# Minibinder mutations against an HTH marR-type domain-containing protein

The target is an HTH marR-type domain-containing protein from *Candidatus* Methanomassiliicoccus intestinalis.

Target sequence: MPDEEMVPEWKMFLPSYVHTVSKYITQKSAETLKQYNLKACYLPYLVTLFQKGNATMKELTEQTGTDKSNTTRMISELRERGIVADDRKNKNSKKYNVHLTEQGRELVIKSKNEFESSIDVLFSDLSAEELSTLIKIMKKTQDSIKGK

Starting minibinder sequence: MSKEIAILLASLVMIYAVLFMDNDDGLDIVHAILYFPGGGSDEMYEAYKELRKLYKEMRKFFKENPELREEMRKLFEQ

Modelled complex:
């Protein structure tokens, strides 16, 4: 059996690295949400609408993995902020589509860009070659697992 | 950003959310990381669905095993 002096340095380092990086990403994400006055619970709806363009309340509930009550509440809040709109002809309509307004779409894009800037900082001291090598190594370890 | 990096970052956030957060905000952040930096592809959406499933299982496990959760926190913090 190998003694403790033979434990590879990377095994000692890896948990600390994971903690440091995951904390940074999570905190920067929370800062971006606060900057744009967005609740994290809005994100599944915003992402779904950004991708699909239009969705019914049923589709939103299904795609977000939430319930009908939560969907109604979240869409109501986003509508009040002018971020989403619907095609409802009157308040009693049971079937209608929800979509991002132009303001809502712009907000999603700005939030995406701010988040991406924060991620770029994480890699800012890496050369293009170093980043390419990192990706290559990650793929190699993924492929090793698949071989099992 | 490449799809591989987006998946890595989302996985890291999920780990942090499971061990260090007491709400579901982390899962919603995972969703955004996979969609926004990764371009919103079908592959990234499927990755989100798999991570969401794993997240729920891990949260249940650590709710049932709080001493193990604390041991894992200590391991990662050092």
């Amino acid at each position: 059996m190998p003694d403790e002096e033979m434990v590879p340095e990377w095994k000692m380092f890896l948990p600390s690295y994971v903690h440091t990086v995951s904390k940074y990403i999570t905190q920067k994400s929370a800062e971006t949400l606060k900057q744009y006055n967005l609740k994290a619970c809005y994100l599944p709806y915003l992402v779904t609408l950004f991708q699909k363009g239009n969705a019914t309340m049923k589709e939103l509930t299904e795609q977000t993995g939430t319930d009908k009550s939560n969907t109604t509440r979240m869409i109501s809040e986003l509508r009040e902020r002018g971020i989403v709109a619907d095609d409802r002809k009157n308040k009693n309509s049971k079937k209608y589509n929800v979509h991002l307004t132009e303001q809502g779409r712009e907000l999603v894009i700005k939030s995406k860009n701010e988040f991406e800037s924060s991620i770029d900082v994480l890699f800012s001291d890496l050369s293009a070659e170093e980043l390419s090598t990192l990706i290559k190594i990650m793929k190699k370890t993924q492929d090793s697992i698949k071989g099992k | 950003m490449s799809k591989e990096i987006a998946i890595l970052l989302a996985s890291l956030v999920m780990i942090y959310a499971v061990l260090f957060m007491d709400n579901d905000d982390g899962l919603d952040i995972v969703h955004a990381i996979l969609y926004f930096p990764g371009g919103g592809s079908d592959e990234m959406y499927e990755a989100y669905k798999e991570l969401r499933k794993l997240y729920k299982e891990m949260r249940k496990f650590f709710k049932e095993n709080p001493e193990l959760r604390e041991e894992m926190r200590k391991l990662f913090e050092q």

All structures and binding effects here are model predictions, and experiments could show otherwise.

## 1. Mutant Y16E+H31L

Y16E+H31L leaves computed binding about the same as in the starting design. In binder helix 1, Y16 lies against target H19, S22, K23 and T26; glutamate gives up T26 but hydrogen-bonds to H19 and S22. In helix 2, L31 adds target V47 to the histidine's contact with P44. Gains and losses may cancel, and neither mutation is kept.

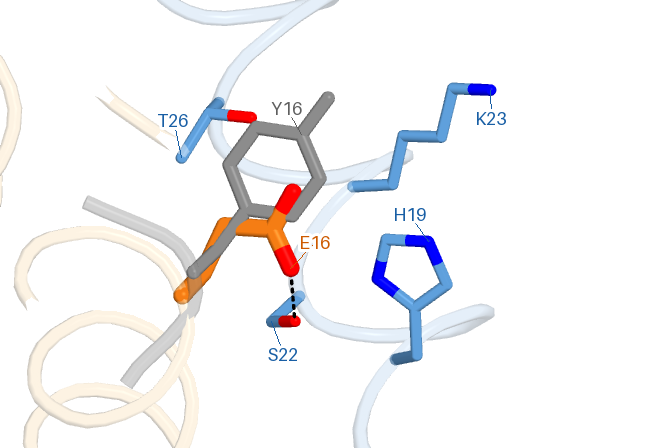
Y16E beside target H19, S22, K23 and T26, with the old side chain gray, the new one orange and target residues blue. Only one of the repeated predictions is pictured each time, with dashes for its possible hydrogen bonds; only those that persist from model to model count as bonds in the text.

## 2. Mutant S2A

Computed binding is essentially unchanged by S2A. This residue, in the binder's N-terminal loop, only grazes target I135 as either serine or alanine, so its hydroxyl probably contributes little. S2 stays.

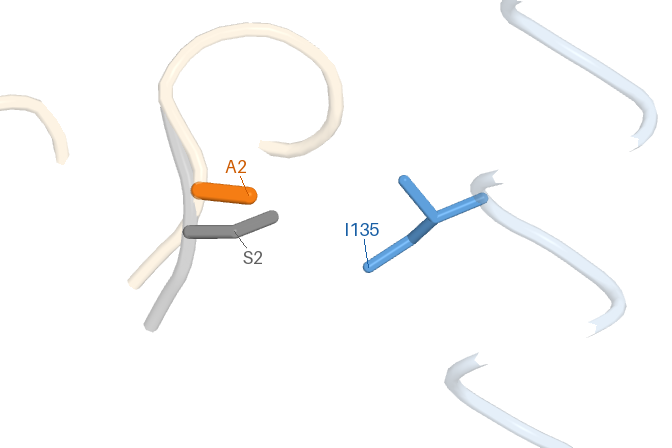
S2A and target I135.

## 3. Mutant H31F

H31F is predicted to boost binding. Where histidine meets only target P44, phenylalanine also reaches V47 and Q63. Nearby, binder F36 gains a contact with target F50 and a hydrogen bond from its backbone to Q51. A flat, nonpolar ring of this size probably covers the proline and valine better than the smaller, polar imidazole. This mutant becomes the best design so far.

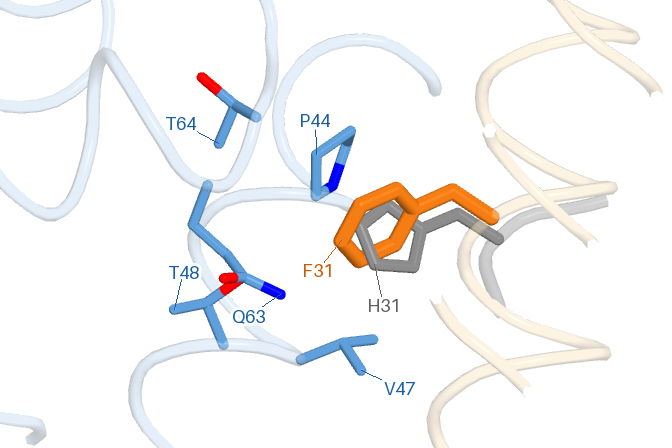
H31F with target P44, V47, T48, Q63 and T64.

## 4. Mutant E4L+F31W

With E4L+F31W, computed binding goes down sharply. In binder helix 1, L4 still touches target K139 but cannot form the glutamate's salt bridge. W31 retains the phenylalanine's partners and adds target T64, while binder Y35 loses target T48 and the F36 backbone loses its bond to Q51. The bulky indole may displace its neighbors, although its effect cannot be separated from that of E4L. Both are discarded.

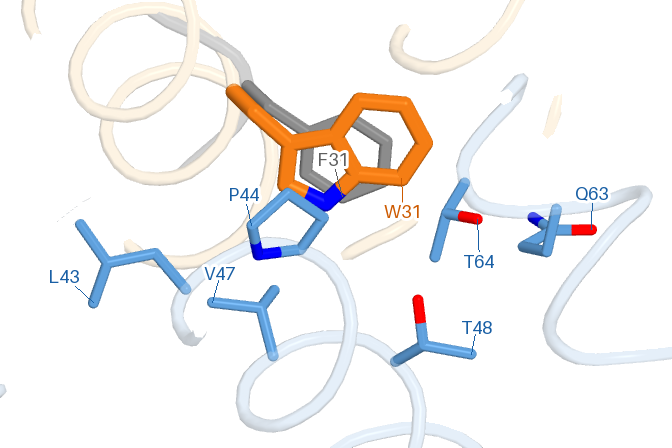
F31W with target L43, P44, V47, T48, Q63 and T64.

## 5. Mutant A32L

A32L makes little difference to computed binding. In binder helix 2, leucine extends the alanine's contact with target L43 to F115, but binder L12 loses target S22 and I25. There seems to be room for a larger hydrophobic group without a net benefit, and A32 is retained.

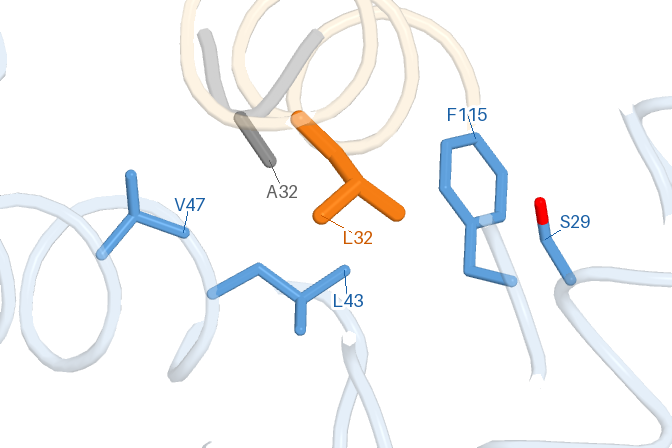
A32L with target S29, L43, V47 and F115.

## 6. Mutant E4D+F36Y

Computed binding holds steady with E4D+F36Y. The shorter D4 preserves the salt bridge to target K139. At binder position 36 in helix 2, tyrosine meets the same target residues as phenylalanine (V47, F50, V108 and K112) and keeps the backbone bond to Q51. These conservative mutations appear tolerated, but neither is carried forward.

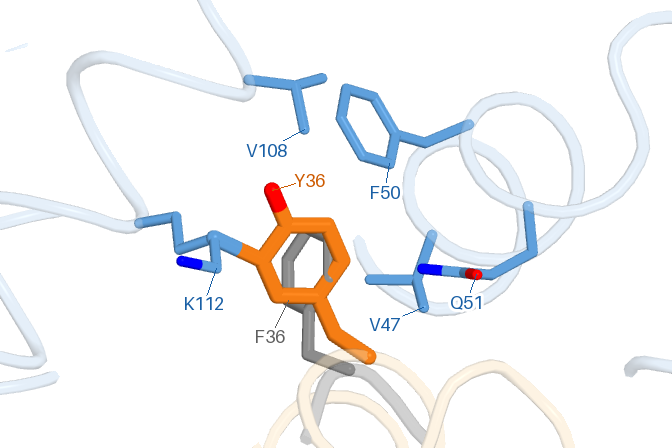
F36Y with target V47, F50, Q51, V108 and K112.

## 7. Mutant Y45L

Y45L has no appreciable effect on computed binding. Y45, in binder helix 3, rests on target Q63 and hydrogen-bonds to the backbone of E62 and Q63, whereas leucine merely brushes Q63. The tyrosine's bonds therefore seem dispensable, perhaps because water can replace them. The mutation is not adopted.

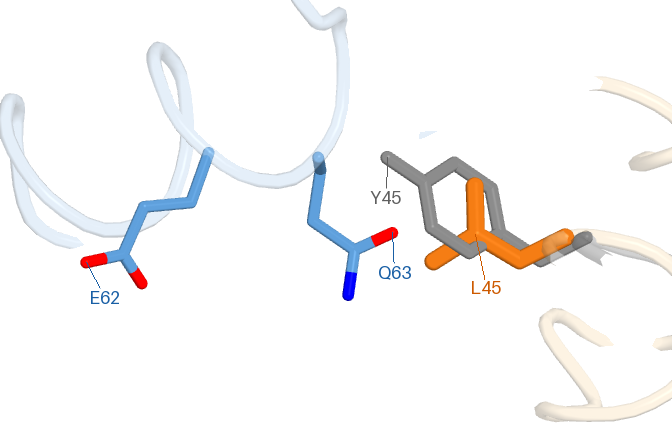
Y45L with target E62 and Q63.

## 8. Mutant D25I+F36W

D25I+F36W is predicted to diminish binding greatly. In binder helix 2, I25 touches target A40 just as the aspartate does. W36 keeps target V47 and K112 but loses F50, V108 and the backbone bond to Q51. A site that accepts phenylalanine and tyrosine may be too tight for tryptophan, though removing the charge at 25 could also contribute. The best design so far stands.

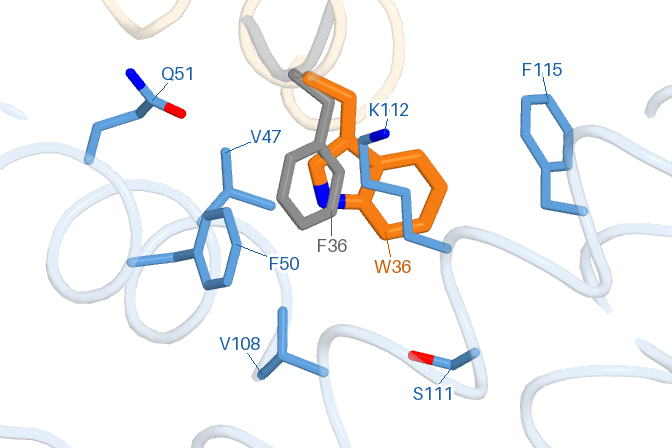
F36W with target V47, F50, Q51, V108, S111, K112 and F115.

## 9. Mutant I5M

Computed binding stays about level with I5M. Isoleucine in binder helix 1 contacts target F123 and I135, and methionine holds only F123. Either nonpolar side chain seems adequate for this hydrophobic patch, and I5 remains.

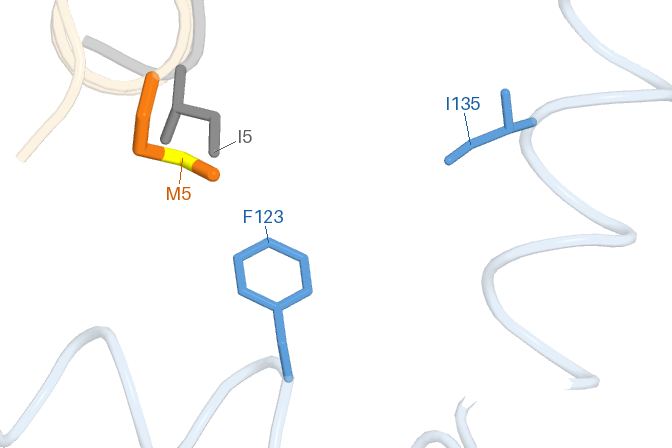
I5M with target F123 and I135.

## 10. Mutant E4N

E4N leaves computed binding much as it is. Asparagine loses the salt bridge to target K139 and finds no lasting partner. At the binder's other end, F76 gains target H19 and the Q78 backbone bonds to S16. The salt bridge appears nonessential, which hints that its loss alone does not explain the drop with E4L+F31W. E4 is kept.

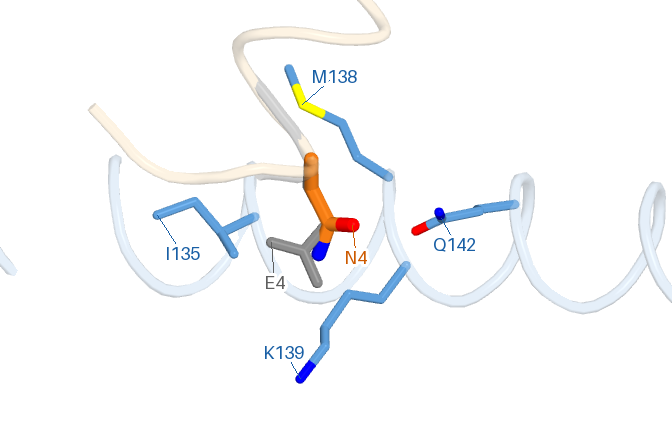
E4N with target I135, M138, K139 and Q142.

## 11. Mutant L12M+Y45R

Computed binding goes up with L12M+Y45R. In binder helix 1, L12 contacts target V18, V21, S22 and I25. Methionine keeps V18 and V21, trades I25 for Y17, and hydrogen-bonds through its backbone to S22. R45 gives up the tyrosine's hydrogen bonds and only skims target Q63. The flexible methionine may fit this hydrophobic surface better, but the gain belongs to the pair. Both enter the best design so far.

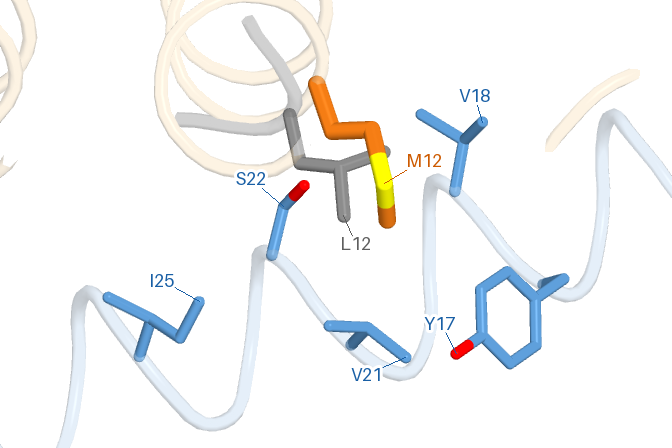
L12M with target Y17, V18, V21, S22 and I25.

## 12. Mutant M12L+D28S

M12L+D28S is predicted to diminish binding. Restoring leucine at binder position 12 removes the contact with target Y17 and the backbone bond to S22. In helix 2, S28 still touches target A40 and P44, but bonds to the backbone of A40 where aspartate bonds to that of C41. The decline is consistent with a preference for M12, although D28S may share responsibility. Neither is retained.

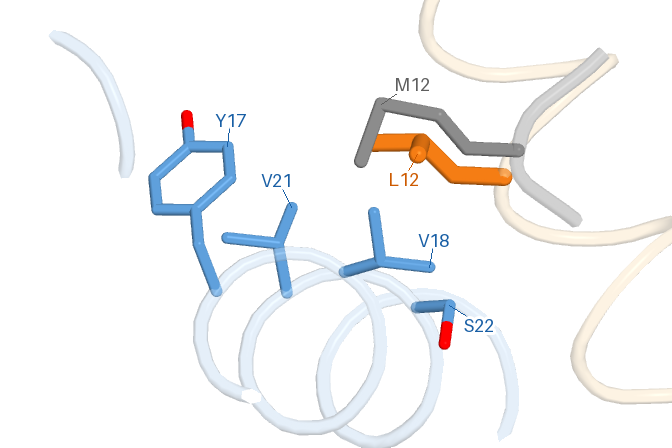
M12L with target Y17, V18, V21 and S22.

## 13. Mutant L9F

With L9F, computed binding goes down. Leucine in binder helix 1 sits among target I25, I119 and L122, and phenylalanine exchanges L122 for F123. Its neighbors lose contacts: binder I5 with target F123, M12 with Y17, and E4 its salt bridge with K139. The rigid ring probably crowds this site and shifts the helix, so L9 stays.

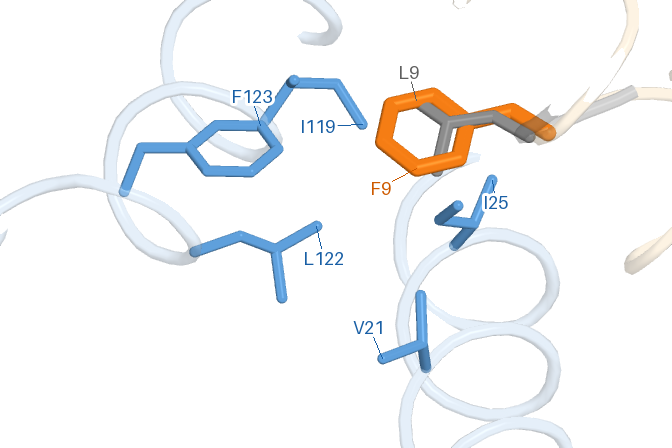
L9F with target V21, I25, I119, L122 and F123.

## 14. Mutant R52K

R52K is roughly neutral for computed binding. Arginine in binder helix 3 lies against G65 in a target loop, while lysine hydrogen-bonds to that glycine's backbone. The two long, positive side chains seem interchangeable here, and R52 remains.

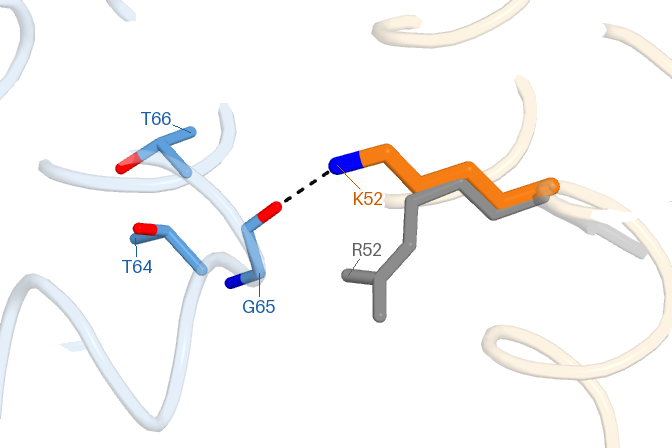
R52K with target T64, G65 and T66.

## 15. Mutant D28Y+F36L

Computed binding scarcely moves with D28Y+F36L. Binder Y28 loses the aspartate's bond to the target C41 backbone but spreads over A40, C41, L43 and P44. L36 keeps target V47 and K112, loses V108 and F115, and forms a backbone bond to Q51. Wider coverage at 28 may offset the smaller side chain at 36, or both may simply be tolerated. Neither is carried forward.

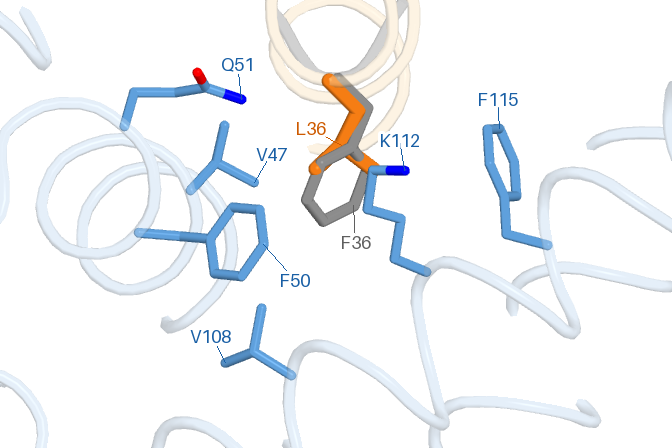
F36L with target V47, F50, Q51, V108, K112 and F115.

## 16. Mutant I29Y

I29Y yields about the same computed binding. Isoleucine in binder helix 2 touches target T26 and S29, and tyrosine additionally reaches L33, A40 and L43. The contacts do not explain why this broader footprint brings no gain. I29 is retained.

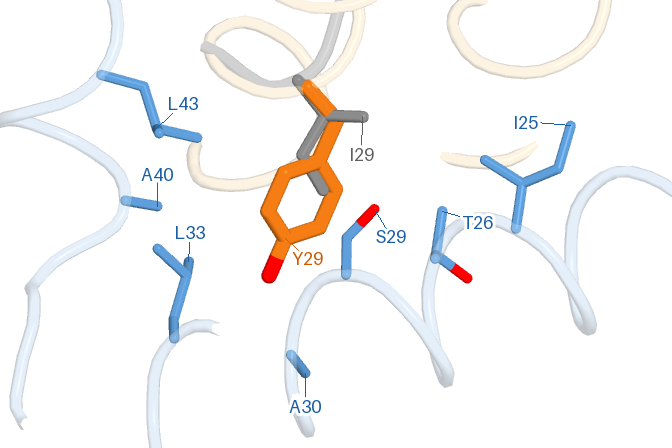
I29Y with target I25, T26, S29, A30, L33, A40 and L43.

## 17. Mutant D28M

Computed binding is little altered by D28M. Like tyrosine at this binder position, methionine covers target A40, C41, L43 and P44 without the bond to the C41 backbone. Nonpolar contact apparently substitutes for the polar interaction, so the charge seems optional. D28 stays.

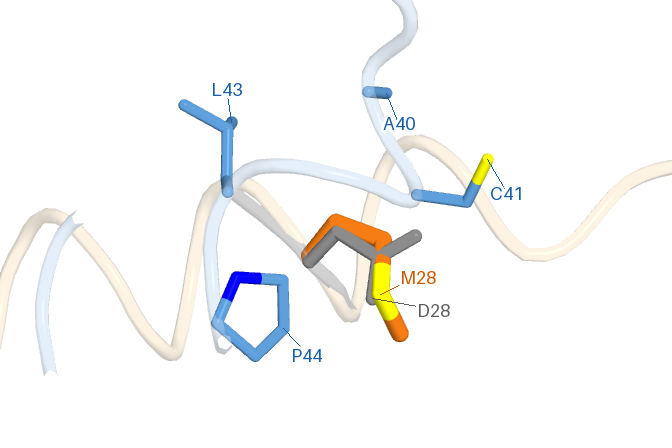
D28M with target A40, C41, L43 and P44.

## 18. Mutant L75Y

L75Y brings no real change in computed binding. In binder helix 4, tyrosine preserves the leucine's contact with target P15 and adds a hydrogen bond to the K11 backbone. That bond may only repay the cost of removing water from the two groups. The mutation is not kept.

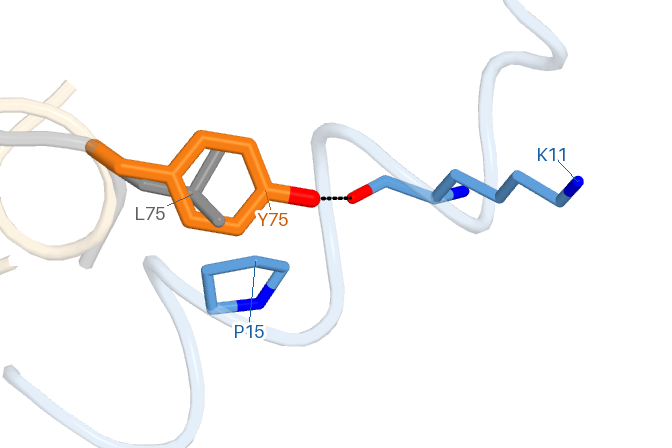
L75Y with target K11 and P15.

## Final design and target preferences

The best design overall carries L12M+H31F+Y45R. Its computed binding is far above that of the starting design, and its interface is predicted with confidence.

Final sequence: MSKEIAILLASMVMIYAVLFMDNDDGLDIVFAILYFPGGGSDEMREAYKELRKLYKEMRKFFKENPELREEMRKLFEQ

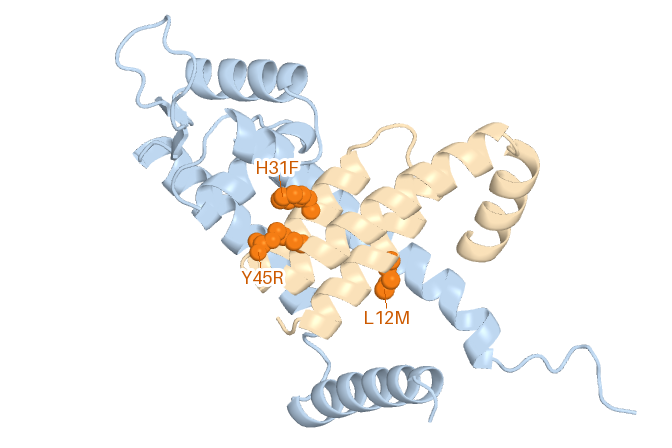
The final complex, with the target pale blue, the binder pale orange and side chains that differ from the start as orange spheres.

The predictions favor a largely hydrophobic interface carried by binder helices 1 and 2. In helix 1, I5 and L8 cover the target's F123, I135 and M138 patch, and Y16 spans H19 to T26. Position 9 prefers leucine to phenylalanine against target I25, I119 and L122. Position 12 appears to suit methionine against target Y17, V18 and V21, though it is only ever changed alongside another residue.

In helix 2, the clearest preference is for phenylalanine at 31, over target P44 and V47. Position 36 accepts phenylalanine or tyrosine beside target V47, V108 and K112, and leucine when paired with Y28. Position 28 takes either a hydrogen-bonding aspartate or a larger side chain that covers target A40 to P44.

The salt bridge at binder position 4 and the tyrosine's hydrogen bonds at 45 appear optional, and extra contacts at 29, 32 and 75 give no predicted benefit. The predictions mainly argue against excess bulk at sites that are already filled: phenylalanine at 9 and, less certainly, tryptophan at 31 or 36, each of which occurs in a double mutant with a large fall in computed binding.